Interviewer: The target is [ribosomal protein bS18]-alanine N-acetyltransferase from Sulfurihydrogenibium.

Target sequence: MTFRPLNPTEKEIVKSFLRDIFEKDFDDSFFSENNNPTVLEINGEIIGFLSYFYILDEAELFLIAVKKEFQGLGYGKILLEYLLNKLKENNVKVCYLEVSSKNSRVINLYKKFGFYEYGYREKYYSNSDDAILMKKEL

Starting nanobody, numbered sequentially: EVQLVESGGGLVQAGGSLRLSCVASGISFGRPFMAWYRQPPGNERDWVATIARGSSSYADSVKGRFTVSRDNAKNTLYLQMNSLEPEDTATYYCWDYRLGIWGQGTLVTVSS

Modelled complex:
Amino acid sequence: MTFRPLNPTEKEIVKSFLRDIFEKDFDDSFFSENNNPTVLEINGEIIGFLSYFYILDEAELFLIAVKKEFQGLGYGKILLEYLLNKLKENNVKVCYLEVSSKNSRVINLYKKFGFYEYGYREKYYSNSDDAILMKKEL
Amino acid sequence: EVQLVESGGGLVQAGGSLRLSCVASGISFGRPFMAWYRQPPGNERDWVATIARGSSSYADSVKGRFTVSRDNAKNTLYLQMNSLEPEDTATYYCWDYRLGIWGQGTLVTVSS
Repeated sequence: MTFRPLNPTEKEIVKSFLRDIFEKDFDDSFFSENNNPTVLEINGEIIGFLSYFYILDEAELFLIAVKKEFQGLGYGKILLEYLLNKLKENNVKVCYLEVSSKNSRVINLYKKFGFYEYGYREKYYSNSDDAILMKKEL
Repeated sequence: EVQLVESGGGLVQAGGSLRLSCVASGISFGRPFMAWYRQPPGNERDWVATIARGSSSYADSVKGRFTVSRDNAKNTLYLQMNSLEPEDTATYYCWDYRLGIWGQGTLVTVSS
């Protein structure tokens, strides 16, 4: 089990499994070097993806995803643990994120890791899909 | 859609001051990571300052003279420029780290 930077030639592999999960396309900003595109690889297969940014003592998690056939096996927890440890190693003091209000499973995961709601955006993702704004002190 | 619009540039004498503004529209209140860059005539864009929610950082060439700040209620990023020198002449741009977008720029000319 290996965490590593996404190779630029692998972008379409990740976009493909994200479409399977979210049924939408993700723009190139999620994969740019500035947004630390990171993969979880098991036995030569990419099964997880992170995109995040930090500067100074603050960070934002843009995207966390586990390939559909690998969901429910604890890899989401492993991805989030990797991120938070990486941020602590770099003296980051707070991490922010935005999540669909409909994604209760992921919201509950974030709460277990000490994220809490600090804001809300109506119709952020679509006319019927609001965003919950969450943060965690590190 | 998200737009960044800079303003406040102009002609100023060396030793003078200017305050630049960057108004953001179509984005959520409280954008955490923004920056100022500048592009001197005929040169590449250079980093000037970065602001997060609780902290800021500056290029050595402007440290102590420039101050970056933000008014979240107005979705406005500011750059206060004091003790201006002719080498500060440039088009100044604001930058959003998450989206990787630039504003249109505002020209600052510092005369000796």

Designer: All structures and binding outcomes here are computer predictions, not measurements.

Interviewer: What does the first trial, S55D/Y97A in the binder, do?

Designer: It scores below the starting sequence, and no reliable pose emerges. In CDR2, S55 hydrogen-bonds to target D57, which an aspartate might repel. In CDR3, alanine lacks the ring that Y97 rests against target F53 and I55. Either replacement could be responsible.

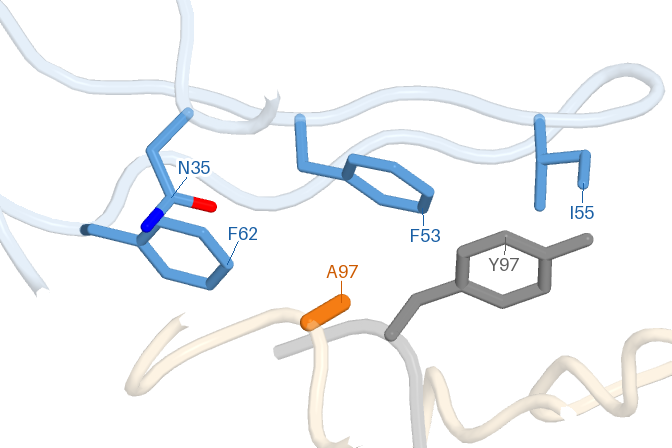
Y97A near target N35, F53, I55 and F62, with the old side chain gray, the new one orange and target residues blue. Throughout, dashed lines are the polar contacts of just the one model drawn; a bond that most other predictions lack is treated as absent in the text.

Interviewer: And S56K/Y97T?

Designer: Predicted affinity is lower, and the placement is uncertain. S56 in CDR2 only grazes target L56, so the larger suspect is threonine, a poor substitute for an aromatic ring.

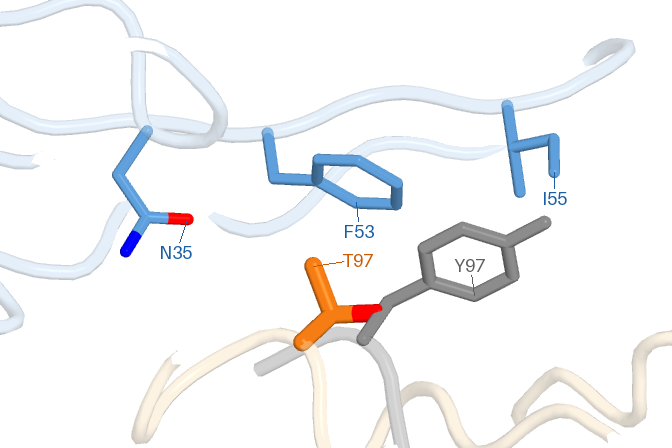
Y97T with target N35, F53 and I55.

Interviewer: What about Y97R alone?

Designer: It is inferior by the score, with no dependable pose. This isolates position 97 and suggests that hydrophobic target F53 and I55 suit a ring better than a charged chain.

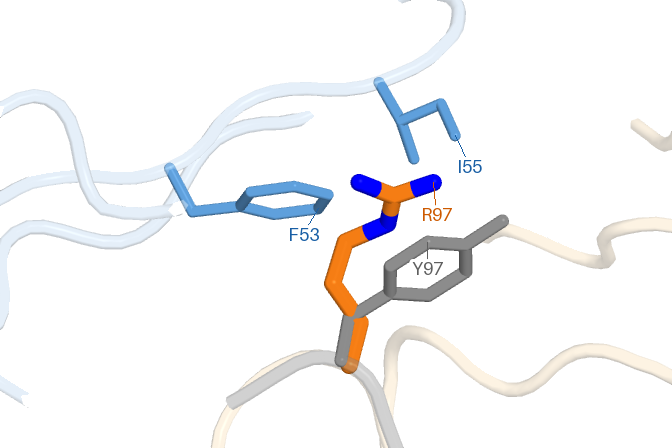
Y97R laid onto the earlier pose, beside target F53 and I55.

Interviewer: How does R53D/S56V fare?

Designer: It is expected to reduce affinity, and its pose is unresolved. R53 in CDR2 makes a backbone hydrogen bond to target E58 and lies against target Y96. Aspartate may be unwelcome on this acidic surface, though valine could also contribute.

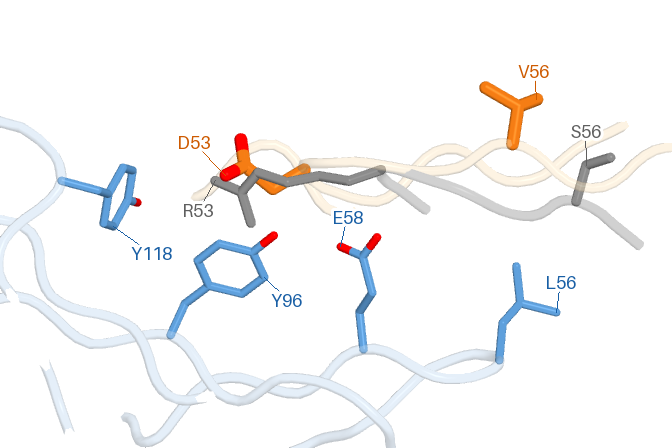
R53D/S56V with target L56, E58, Y96 and Y118.

Interviewer: What happens with S28N/G100A?

Designer: The pair scores above the start and becomes the parent sequence. Neither original residue has a lasting target contact. N28 in CDR1 now brushes target Y124, while A100 in CDR3 still has none, so the contacts leave the gain largely unexplained.

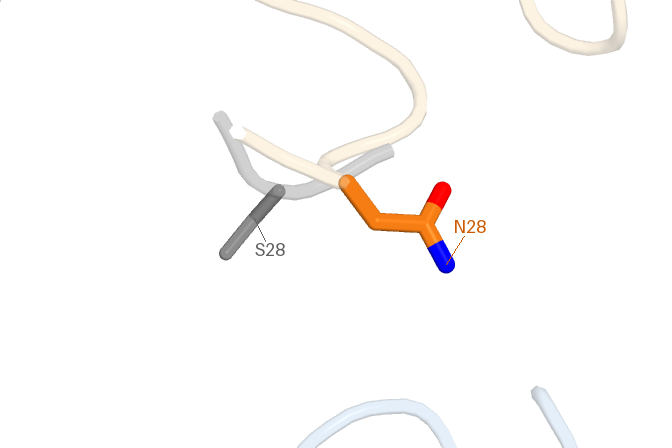
S28N, with the old binder laid onto the new pose and no target residue close enough to draw.

Interviewer: And A52H?

Designer: Predicted affinity is far lower, with no trustworthy pose. A52 in CDR2 sits against target E58, where there is probably too little room for a histidine ring.

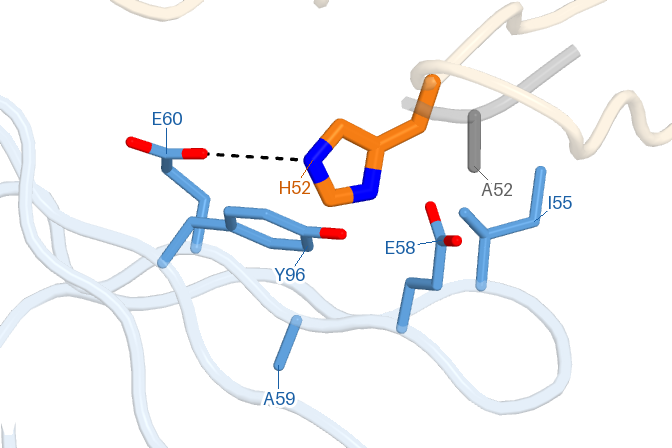
A52H amid target I55, E58, A59, E60 and Y96.

Interviewer: What comes of R53N/S55M?

Designer: It scores below the parent sequence. Asparagine keeps the contacts with target E58 and Y96 but loses arginine's salt bridges to target E60 and E98. Methionine gives up serine's hydrogen bonds to target D57 and E58. Both remove polar contacts, so neither can be singled out.

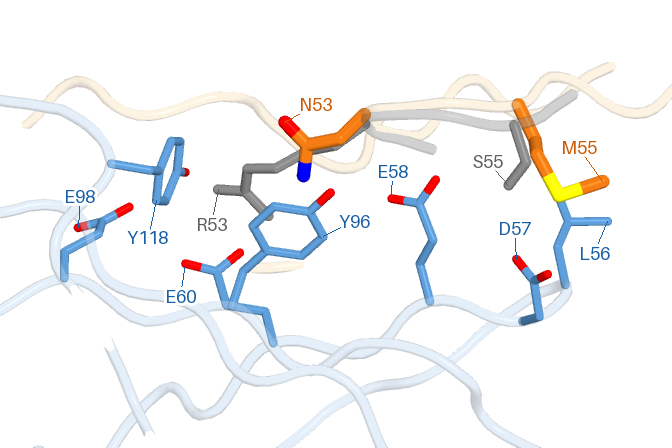
R53N/S55M with target L56, D57, E58, E60, Y96 and E98.

Interviewer: How about F29L/R98S?

Designer: That pair is inferior by the score. In CDR1, F29 lies against target Y124, whereas leucine just skims target R121. In CDR3, serine loses R98's backbone hydrogen bond to target N35 and most of its contact with target F62. Both smaller side chains seem to cover less surface.

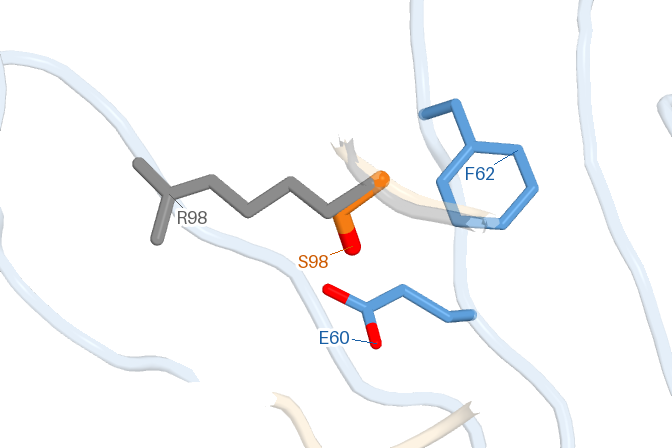
R98S near target E60 and F62, with the old binder laid onto the new pose.

Interviewer: What does G54R do?

Designer: It is expected to enhance affinity and joins the parent sequence. This CDR2 position keeps its backbone hydrogen bond to target E58, while arginine adds a salt bridge to target D57 and packing against target E58 and V94. A long, positive side chain plausibly suits this acidic patch, although binder S55 loses its bond to D57.

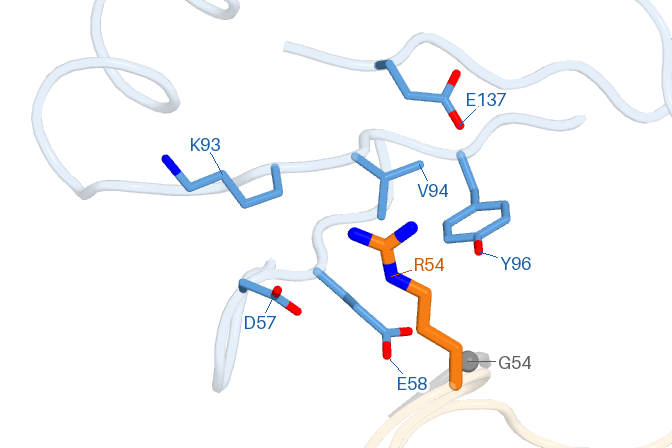
G54R with target D57, E58, V94 and Y96.

Interviewer: And P32I/A52G?

Designer: Predicted affinity is lower. In CDR1, isoleucine settles against target E60 and Y96, where proline only grazed E60. Glycine, however, loses most of alanine's contact with target E58. Binder F29 also leaves target Y124, and binder R53 loses its salt bridge to E60. These losses may outweigh the new packing.

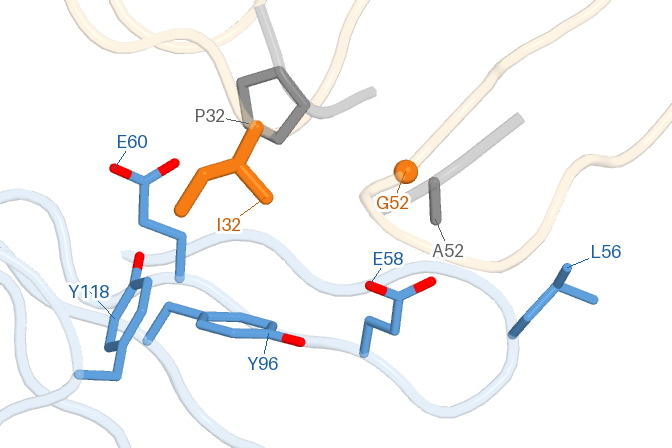
P32I/A52G with target L56, E58, E60 and Y96.

Interviewer: What about R53V/S57A?

Designer: It scores about level with the parent sequence, which stays. Valine keeps the backbone bond to target E58 and the packing on target Y96. The pose shifts, and CDR2 position 57 trades target L56 for I55. Binder R98 takes over the salt bridge to target E60, perhaps compensating for the missing R53.

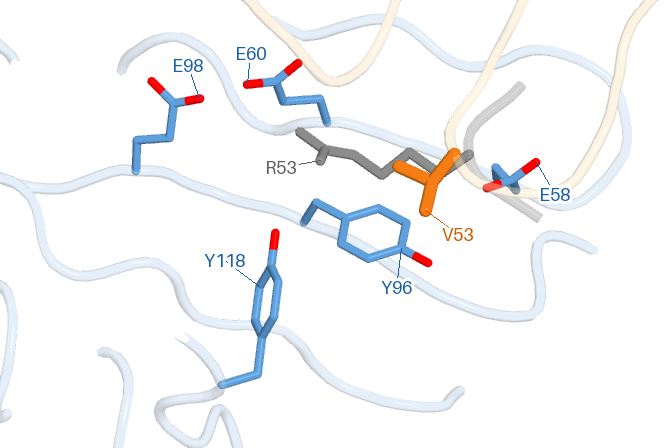
R53V with target E58, E60, Y96 and E98.

Interviewer: How does G30N fare?

Designer: Predicted affinity is essentially unchanged, so it is not kept. Glycine has no stable contact, while asparagine in this CDR1 position hydrogen-bonds to target E98, R121 and Y124. The new bonds may merely repay the cost of displacing water.

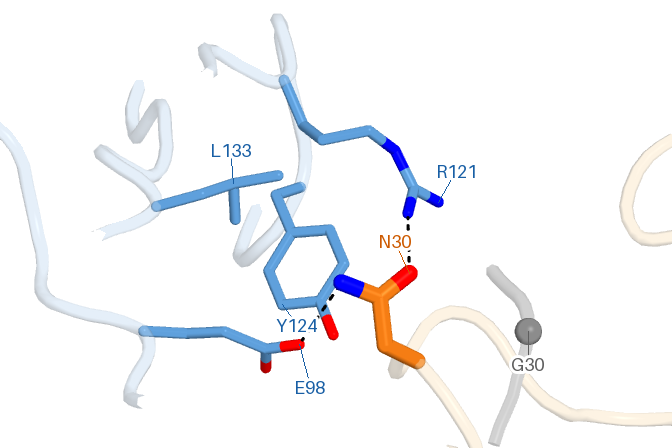
G30N near target E98, R121 and Y124, with the old binder laid onto the new pose.

Interviewer: What happens with P32I/S57A?

Designer: It is far superior by the score and becomes the parent sequence. I32 packs against target E60 and Y96, and A57 now reaches target I55 as well as L56. The pose shifts, bringing framework Y37 into a hydrogen bond with target N34, framework W47 against target I55, and CDR3 W95 against target S32. This broader interface seems to outweigh losses such as binder R53's salt bridge. Neither replacement helped overall with its earlier partner, and neither is tested alone, so the credit goes to the pair.

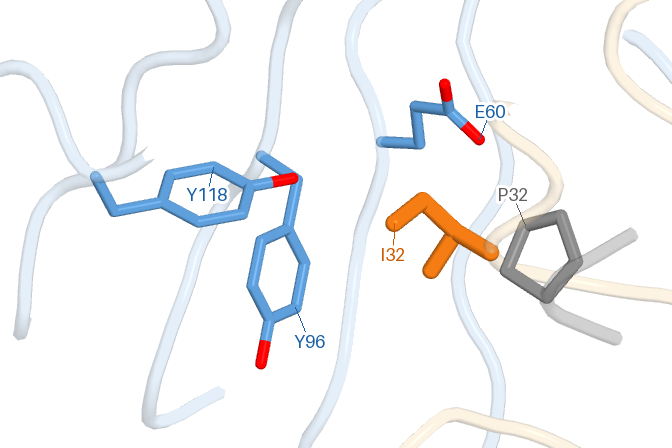
P32I with target E60, Y96 and Y118.

Interviewer: And S56L?

Designer: It scores far below the parent sequence. Serine grazes target L56, and leucine makes only glancing contact with target I55 and L56. Meanwhile binder I32 loses target E60 and Y96, and binder F33 loses target I55. The extra bulk may disturb how the loops sit.

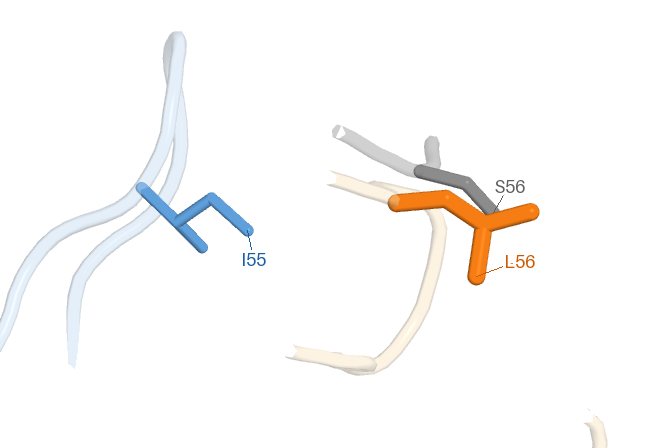
S56L beside target I55.

Interviewer: What does R54T/A57E do?

Designer: It is expected to reduce affinity sharply. Threonine hydrogen-bonds to target E58 but lacks arginine's packing there, and glutamate keeps target L56 while losing I55. The pose shifts, and the binder's Y37 and W47 contacts disappear. Making CDR2 more negative probably suits this acidic target poorly, though the two effects cannot be separated.

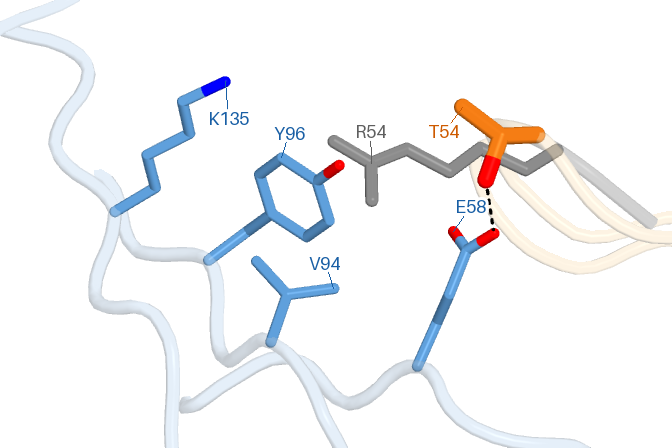
R54T with target E58, V94 and Y96.

Interviewer: Which design is best overall?

Designer: The one carrying S28N/P32I/G54R/S57A/G100A, which scores far above the start and has a confidently predicted interface.

Final sequence: EVQLVESGGGLVQAGGSLRLSCVASGINFGRIFMAWYRQPPGNERDWVATIARRSSAYADSVKGRFTVSRDNAKNTLYLQMNSLEPEDTATYYCWDYRLAIWGQGTLVTVSS

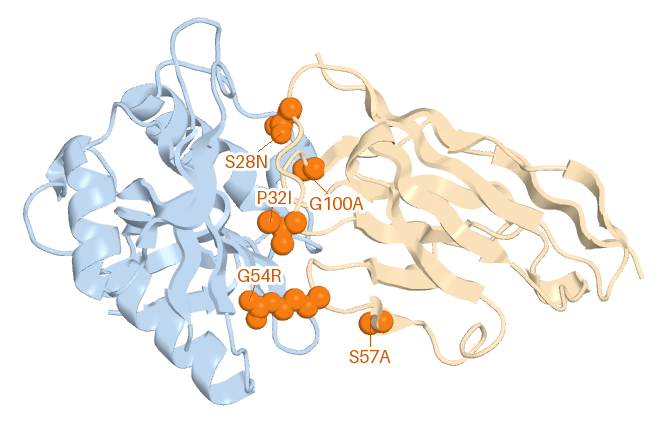
The final complex, with the target pale blue, the binder pale orange and the side chains that differ from the start as orange spheres.

Interviewer: What does this target want from a binder?

Designer: The predictions favor hydrophobic cover for the target's strand residues F53, I55 and F62, supplied by binder F33, W47, T50 and Y97. They favor isoleucine at binder 32, against target E60 and Y96, together with alanine at 57, against target I55 and L56.

The acidic surface suits hydrogen bonds and positive charge. Binder R53, R54 and S55 all bond to target E58, the arginines through the backbone, while binder R98 forms salt bridges with target E60 and E98. Arginine helps at 54 but appears replaceable at 53. At the edges, binder N28 meets target Y124, Y37 meets target N34, and A100 meets target S29 and F30.

The predictions argue against bulk at binder 52 or 56, against losing the ring at 97 and, less directly, against acidic residues in CDR2. Extra hydrogen bonds alone need not raise predicted affinity.